# How a nanobody meets the thioesterase PaaI

The starting design is a 124-residue nanobody that sits against a helix and neighbouring strands of the bacterial acyl-coenzyme A thioesterase PaaI. All structures and binding outcomes here are computed predictions, not measurements.

Target sequence: MTPDERATRSAAAMWAGDAASQHMGMTIDEIAPGRAVLSMQVQPHHLNGHGICHGGFIFTLADSAFAFACNSYNQLTVAQENQITFLAPGRAGERLTATALEQVRAGRSGVYDVTVTGDDGRTVALMRGLSRSVRGQHFAEETSADGQGRP

Starting nanobody: AVQLQASGGGFVQPGGSLRLSCAASGFTFDEQRFGWFRQAPGKEREFVSYIYKGGYITYYEDSVKGRFTISRDNSKNTVYLQMNSLRAEDTATYYCAAAAEYIRFREPNEYKYWGQGTQVTVSS

A model of the two together, with the target as the first chain:
Amino acid sequence: MTPDERATRSAAAMWAGDAASQHMGMTIDEIAPGRAVLSMQVQPHHLNGHGICHGGFIFTLADSAFAFACNSYNQLTVAQENQITFLAPGRAGERLTATALEQVRAGRSGVYDVTVTGDDGRTVALMRGLSRSVRGQHFAEETSADGQGRP
Amino acid sequence: AVQLQASGGGFVQPGGSLRLSCAASGFTFDEQRFGWFRQAPGKEREFVSYIYKGGYITYYEDSVKGRFTISRDNSKNTVYLQMNSLRAEDTATYYCAAAAEYIRFREPNEYKYWGQGTQVTVSS
């Protein structure tokens, strides 16, 4: 199995039970080892009292992109810490895109940067995610040359 | 040269089924993601369905969800659209399209390669 195939199978397995991302209207637009692009349309029920996308929903989009990126190796991986900075509003009716990219993976820990952009390429938010791998796989796979590490 | 050959269109009664095929050549098929689009007379080309590399990730326009199924067969370098429970509103020319890199898959303008259309007509 190639790394790209492992990444797409991991994403599909996670997506099947991801009611939160599906309810938000997200799609997986791109997946690769350590990289994921997700997007969603800002719908009326996503708006806060100022008429822009609620920061919590922008965070949810960024968090989902991070989760798919860090789980792209068929090893169950959870969020340990996320820090988000909001730089511009997410506008009503706009399609927001979150691009998650691995910076480093060391042992059971991973560091990921997520950029959320608007339709015009404007940076809406930046998030740093810290991941922790745990025991288990998303789908049954034989032991690879790089091994399934013990916790 | 890259070629996409769409086929399988025809006349069908409401409630009927058709299977469209898109045979592809001239690139590494396994690296491509594919979309189906349709265009009725006087209307803009609209997104129907999408299949990512590997075939595990698919998306559908809301109006066709549950009725249409996109699939791919890498051994035959072919993408399929199984269309069930067809309605008059599904009447259009159907096009397949391909891209090798990240794109916003609902946007026709982002696909690099296009097949010739195949006509689907749903009428009593």
């Amino acid at each position: 199995m190639t790394p790209d195939e492992r990444a797409t199978r991991s994403a599909a397995a996670m997506w099947a039970g991801d009611a939160a991302s599906q309810h938000m209207g997200m799609t997986i637009d791109e997946i690769a080892p350590g990289r994921a692009v997700l997007s969603m349309q800002v719908q009326p029920h996503h708006l806060n009292g100022h008429g822009i996308c609620h920061g919590g929903f922008i965070f949810t989009l960024a968090d989902s992109a991070f989760a798919f990126a860090c789980n792209s190796y068929n090893q169950l991986t959870v969020a340990q810490e996320n820090q988000i900075t909001f730089l511009a509003p997410g506008r009503a009716g706009e399609r927001l895109t979150a691009t998650a990219l691995e910076q480093v993976r060391a042992g059971r820990s991973g560091v990921y940067d997520v950029t959320v952009t608007g339709d015009d390429g404007r940076t809406v938010a930046l998030m740093r995610g810290l991941s922790r791998s745990v025991r288990g796989q998303h789908f049954a796979e034989e032991t690879s040359a790089d091994g399934q590490g013990r916790p | 040269a890259v070629q996409l050959q769409a086929s399988g269109g025809g006349f069908v009664q409401p409630g009927g089924s058709l299977r469209l095929s898109c045979a592809a050549s001239g690139f590494t098929f396994d690296e491509q993601r594919f979309g189906w689009f349709r265009q009725a007379p006087g209307k803009e080309r609209e997104f129907v369905s999408y299949i990512y590399k590997g075939g595990y990730i698919t998306y559908y326009e809301d109006s066709v969800k549950g009725r249409f199924t996109i699939s791919r067969d890498n051994s035959k370098n072919t993408v399929y659209l199984q269309m069930n429970s067809l309605r008059a509103e599904d009447t259009a020319t159907y096009y397949c399209a391909a891209a090798a890199e990240y794109i916003r898959f609902r946007e026709p303008n982002e696909y690099k390669y296009w097949g010739q259309g195949t006509q689907v007509t749903v009428s009593s």

Numbering runs sequentially along each chain, with no antibody scheme. In the binder's CDR1 loop, R33 forms a salt bridge with target E30. In CDR2, K53 pairs with target D4, while Y56 hydrogen-bonds to target E5 and rests on R9. Binder Y52 lies against target T8, E30 and I31, and binder Y59 against target T27 and I28.

In CDR3, Y102 covers target D29, E30 and V37, and F105 leans on target T27 and D29. Binder R106 sits near another positive charge, target R95.

Each mutant is compared with its parent, the best design so far.

## CDR3 over the strands

Q: Is the Y102F, E107D mutant predicted to bind less well than the parent?

A: No, about as well, so the parent stays. F102 covers the same target residues as the tyrosine and adds a backbone hydrogen bond to E30, while binder Y59 loses its packing against target I28. The hydroxyl at 102 looks dispensable. Neither acid at 107 makes steady contact.

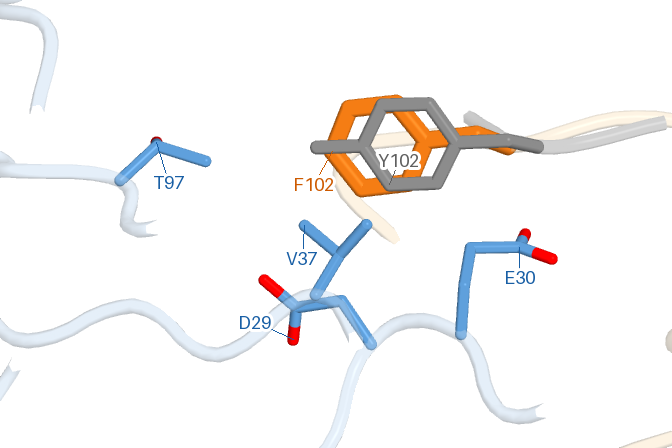
Y102F beside target D29, E30 and V37, with the old side chain gray, the new one orange and target residues blue. Only one of the repeated predictions is pictured each time, with dashes for its possible hydrogen bonds; the discussion ignores those that don't recur across predictions.

Q: Any binding penalty from F105T?

A: None is predicted, and no bonus either. Threonine only grazes target T27 and D29, where the ring used to rest. Binder R33 and Y102 gain hydrogen bonds to target D29, and binder R106 no longer crowds target R95, which may offset the loss. The mutation is not kept.

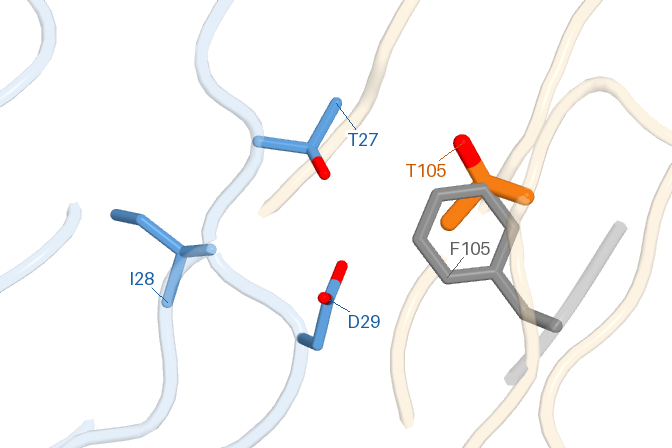
F105T beside target T27, I28 and D29.

## The CDR2 tyrosines

Q: With K53Y and Y59I, is binding tightened or loosened?

A: Loosened a great deal, by the look of the prediction. In the parent, K53 pairs with target D4 and Y59 hydrogen-bonds to the backbone of target I28. The mutations remove both the charge and that hydrogen-bond donor, but the mutant cannot be placed reliably, and the blame cannot be divided.

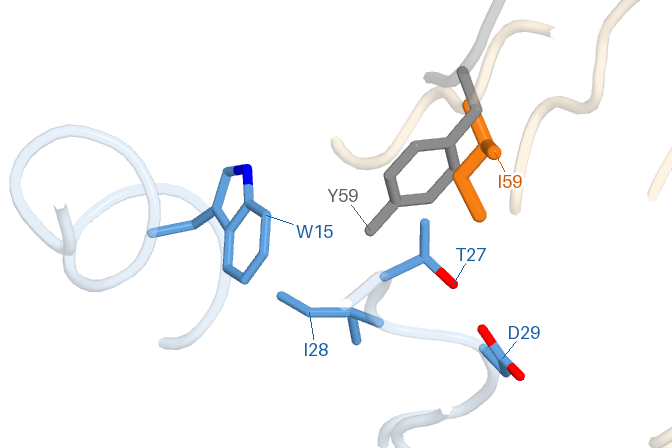
Y59I beside target W15, T27 and I28.

Q: What is the verdict on Y52W with F105V?

A: Unfavourable; predicted binding falls sharply. Binder Y52 sits between helix and strand, hydrogen-bonding to target E30 and the I31 backbone. Tryptophan may be too bulky there, though valine also removes the ring at 105, and there is no dependable structure to show which matters.

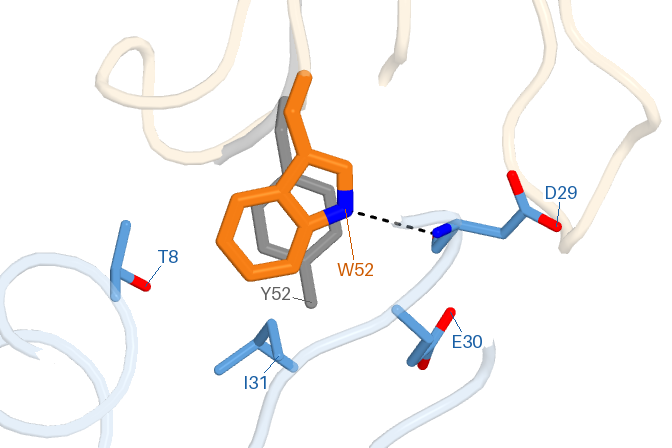
Y52W among target T8, E30 and I31.

Q: Does Y59K bind less well than the parent?

A: Yes, far less well in the prediction. This single mutation isolates the tyrosine that lies on target T27 and I28 and bonds to the I28 backbone. The mutant's placement is uncertain, but a flexible, charged lysine is plausibly a poor substitute for a flat ring that holds its hydroxyl in position.

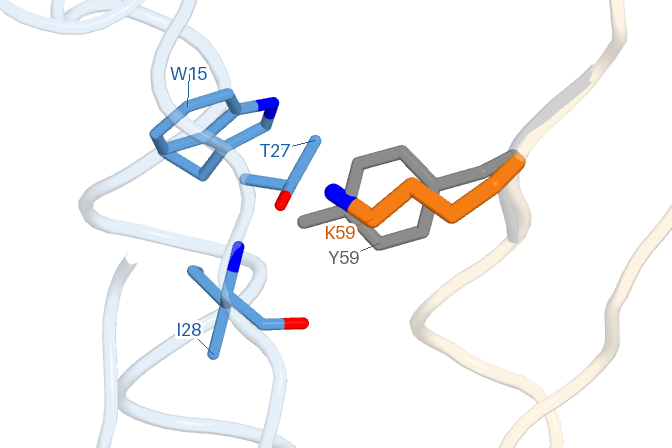
Y59K, laid onto the parent's pose, near target W15, T27 and I28.

Q: Is there a binding penalty from Y56Q with R106G?

A: Yes, a penalty is predicted. Glutamine replaces the tyrosine that meets target E5 and R9, while glycine removes the positive charge near target R95 and may make CDR3 floppier. Any relief from repulsion seems outweighed, though the model is too uncertain to show new contacts.

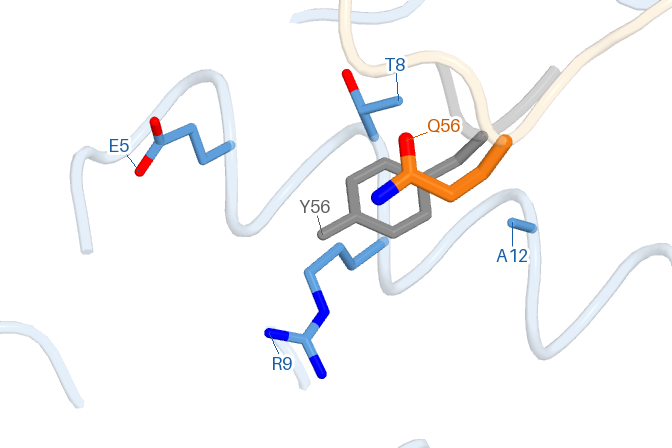
Y56Q beside target E5, T8 and R9.

Q: Do Y50F and Y59R tighten or loosen binding?

A: They loosen it greatly, as computed, leaving no trustworthy pose. Binder Y50 only brushes target D29 in the parent, whereas Y59 has both packing and a hydrogen bond. Given the lysine result, arginine at 59 is the likelier cause.

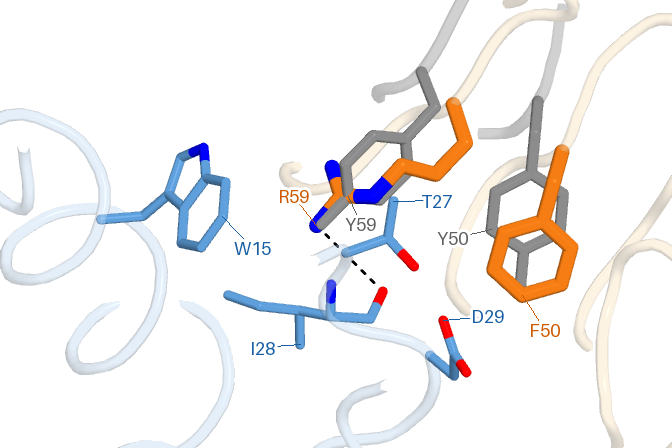
Y59R and Y50F with target W15, T27, I28 and D29.

Q: What verdict do Y56K and Y59F earn together?

A: Unfavourable; expected binding drops steeply. Phenylalanine keeps the ring at 59 but lacks the hydroxyl that bonds to target I28. Lysine at 56 gives up a ring and could put positive charge near target R9. With no reliable placement, either may be responsible. The starting design remains the parent.

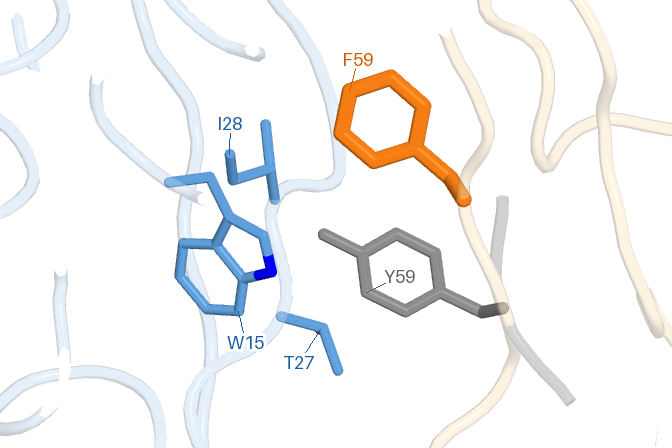
Y59F beside target W15, T27 and I28.

## Charge and packing along the strands

Q: Does the Y102R, R106E mutant bind less well than the parent?

A: No, it is predicted to bind better, and it becomes the new parent. R102 keeps the tyrosine's packing on target D29, E30 and V37, bringing positive charge to an acidic patch, albeit near target R35. E106 makes no steady contact but ends the like-charge encounter with target R95.

Binder R104 now rests on target R95 and binder Y56 on target E5, while binder Y59 loses its packing on target I28. Better charge matching is a reasonable explanation, though neither mutation can take sole credit.

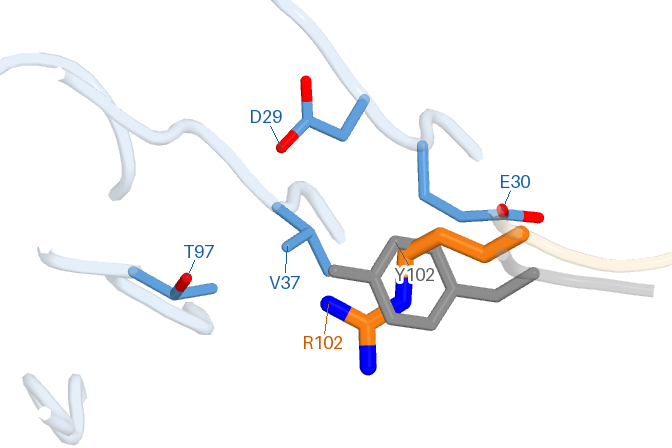
Y102R beside target D29, E30 and V37.

Q: Any penalty from Y59K in this parent?

A: Yes, predicted binding weakens. The tyrosine lies against target W15 and T27 and bonds to the I28 backbone, whereas lysine only skims T27 and I28. The mutation hurts in both backgrounds, suggesting that the site favours the ring, its hydroxyl or both.

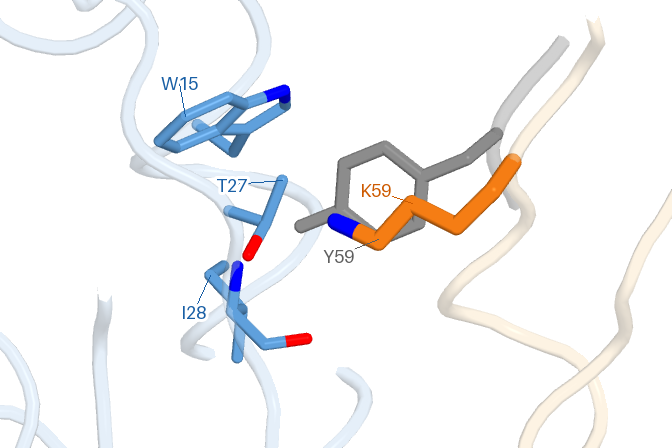
Y59K beside target W15, T27 and I28.

## The helix face and target T27

Q: With G54Y and F105I, is binding tightened or loosened?

A: Tightened, according to the prediction, and both carry forward. Glycine at 54 has no steady contact, but tyrosine lies across target D4, E5 and T8 and hydrogen-bonds to D4. I105 hardly reaches target T27, where phenylalanine packed, so the contacts point to Y54 without isolating it.

Binder R33, K53 and I57 also gain contacts with target D29, D4 and A12, respectively. Target E30 loses its hydrogen bond from binder Y52 and its packing with binder R102.

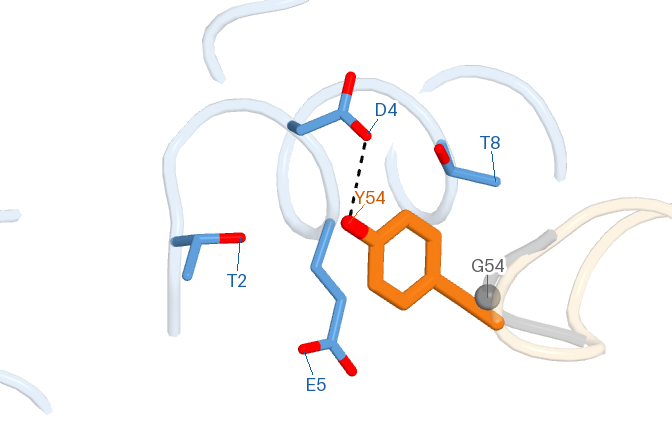
G54Y beside target D4, E5 and T8.

Q: What is the verdict on I105Y?

A: Favourable; modelled binding goes up, making this the parent. Tyrosine restores packing on target T27. Binder Y52 regains its bond to target E30, and binder R104 gains a salt bridge with target D29 and a hydrogen bond to S39. Some contacts lapse, including binder R33's with the target D29 backbone. The ring may help partly by settling its neighbour R104.

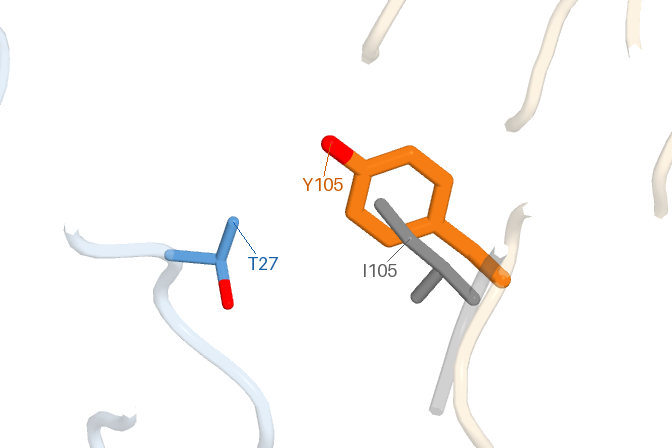
I105Y beside target T27.

Q: Does the Y56D, R102G mutant bind less well than the parent?

A: Yes, it is expected to bind far less well. Aspartate replaces a ring spanning target E5, T8 and R9 with a negative charge that E5 could repel. Glycine removes the side chain covering target D29, E30 and V37. Both could hurt, but the mutant's own contacts cannot be read with confidence.

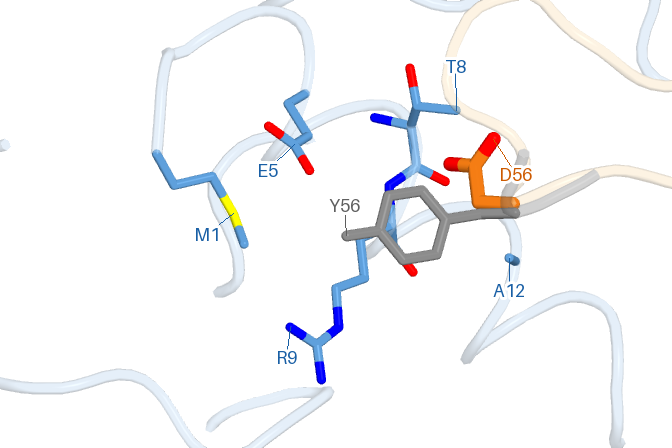
Y56D, laid onto the parent's pose, near target E5, T8 and R9.

Q: Any binding penalty from Y56F with I57M?

A: Yes, a large predicted one. F56 rests on target T8, R9 and A12 but loses the tyrosine's hydrogen bond and packing with E5. M57 keeps contact with target I28 and lets go of T8. Across the interface, binder R102 and R104 lose their hold on target D29, and R104 its bond to target S39.

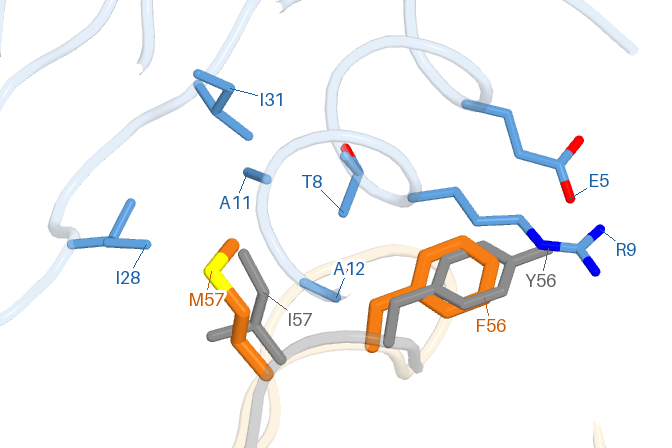
Y56F and I57M with target E5, T8, R9, A12 and I28.

Q: Does I57M alone tighten or loosen binding?

A: It loosens it in the model. Isoleucine touches target T8 and I28, while methionine touches A12 and I28, so the compact, branched shape may fit better. The loss is smaller than with Y56F included, which suggests that the Y56 hydroxyl matters too.

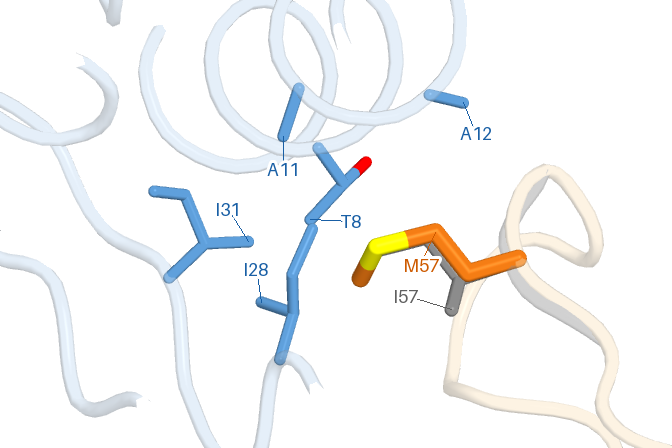
I57M beside target T8, A12 and I28.

## Around target T27, D29 and E30

Q: What verdict goes to Y105F with E106S?

A: Neutral; predicted binding is about flat, and the parent stays. Either ring at 105 rests on target T27, and neither residue at 106 makes steady contact. Binder R104 trades its bonds with target D29 and S39 for a salt bridge with target D119, perhaps an even exchange.

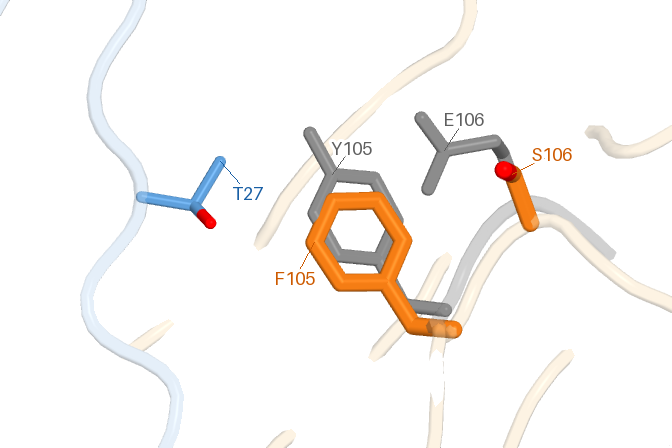
Y105F and E106S with target T27.

Q: Does the R33K, Y105P mutant bind less well than the parent?

A: Yes, less well as modelled. Lysine keeps the charge at 33 but loses the salt bridge with target E30, possibly for lack of reach. Proline only brushes target T27 and D29. Binder R102 picks up a salt bridge with target E30, but binder Y52 loses its bond there, and binder R104 its bonds to target D29 and S39. Either mutation could be responsible.

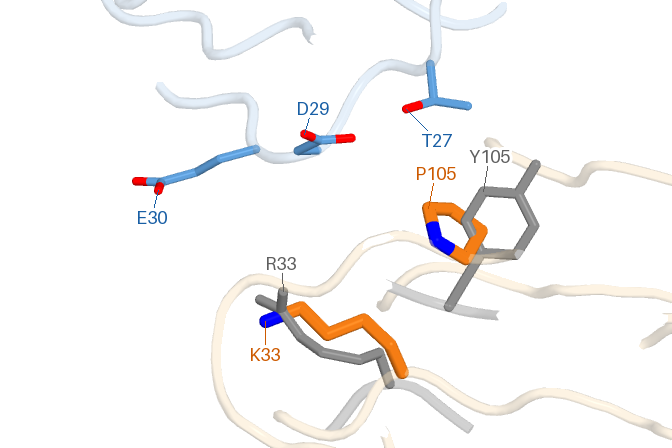
Y105P and R33K with target T27, D29 and E30.

## The whole interface

The best design is the parent produced by I105Y. It differs from the start by G54Y, Y102R, F105Y and R106E and is predicted to bind far better, with moderate confidence in the modelled interface.

Final nanobody: AVQLQASGGGFVQPGGSLRLSCAASGFTFDEQRFGWFRQAPGKEREFVSYIYKYGYITYYEDSVKGRFTISRDNSKNTVYLQMNSLRAEDTATYYCAAAAERIRYEEPNEYKYWGQGTQVTVSS

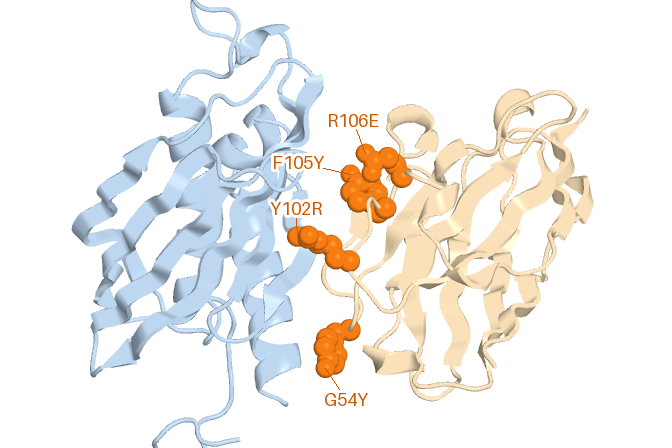
The final complex, with the target pale blue, the binder pale orange and side chains that differ from the start as orange spheres.

Against PaaI, the predictions favour a CDR2 rich in tyrosines that both pack and hydrogen-bond. Binder Y54 and Y56 serve target D4 and E5 on the helix, while binder Y52 and Y59 reach the target's strand backbone at I31 and I28. Isoleucine suits position 57 better than methionine.

They also favour positive side chains facing the target's acids: binder R33 at E30, K53 at D4, and R102 and R104 around D29 and E30. A ring at 105 beats isoleucine against target T27, although threonine is tolerated in the starting design. Position 106 appears to need no contact, and may be best without a positive charge near target R95.

The clearest thing to avoid is lysine at 59. Every mutant that replaces Y52, Y56 or Y59 is predicted to bind worse, though most carry a second mutation. Even conservative swaps deserve caution when they remove a bonded hydroxyl or shorten the reach of a salt bridge.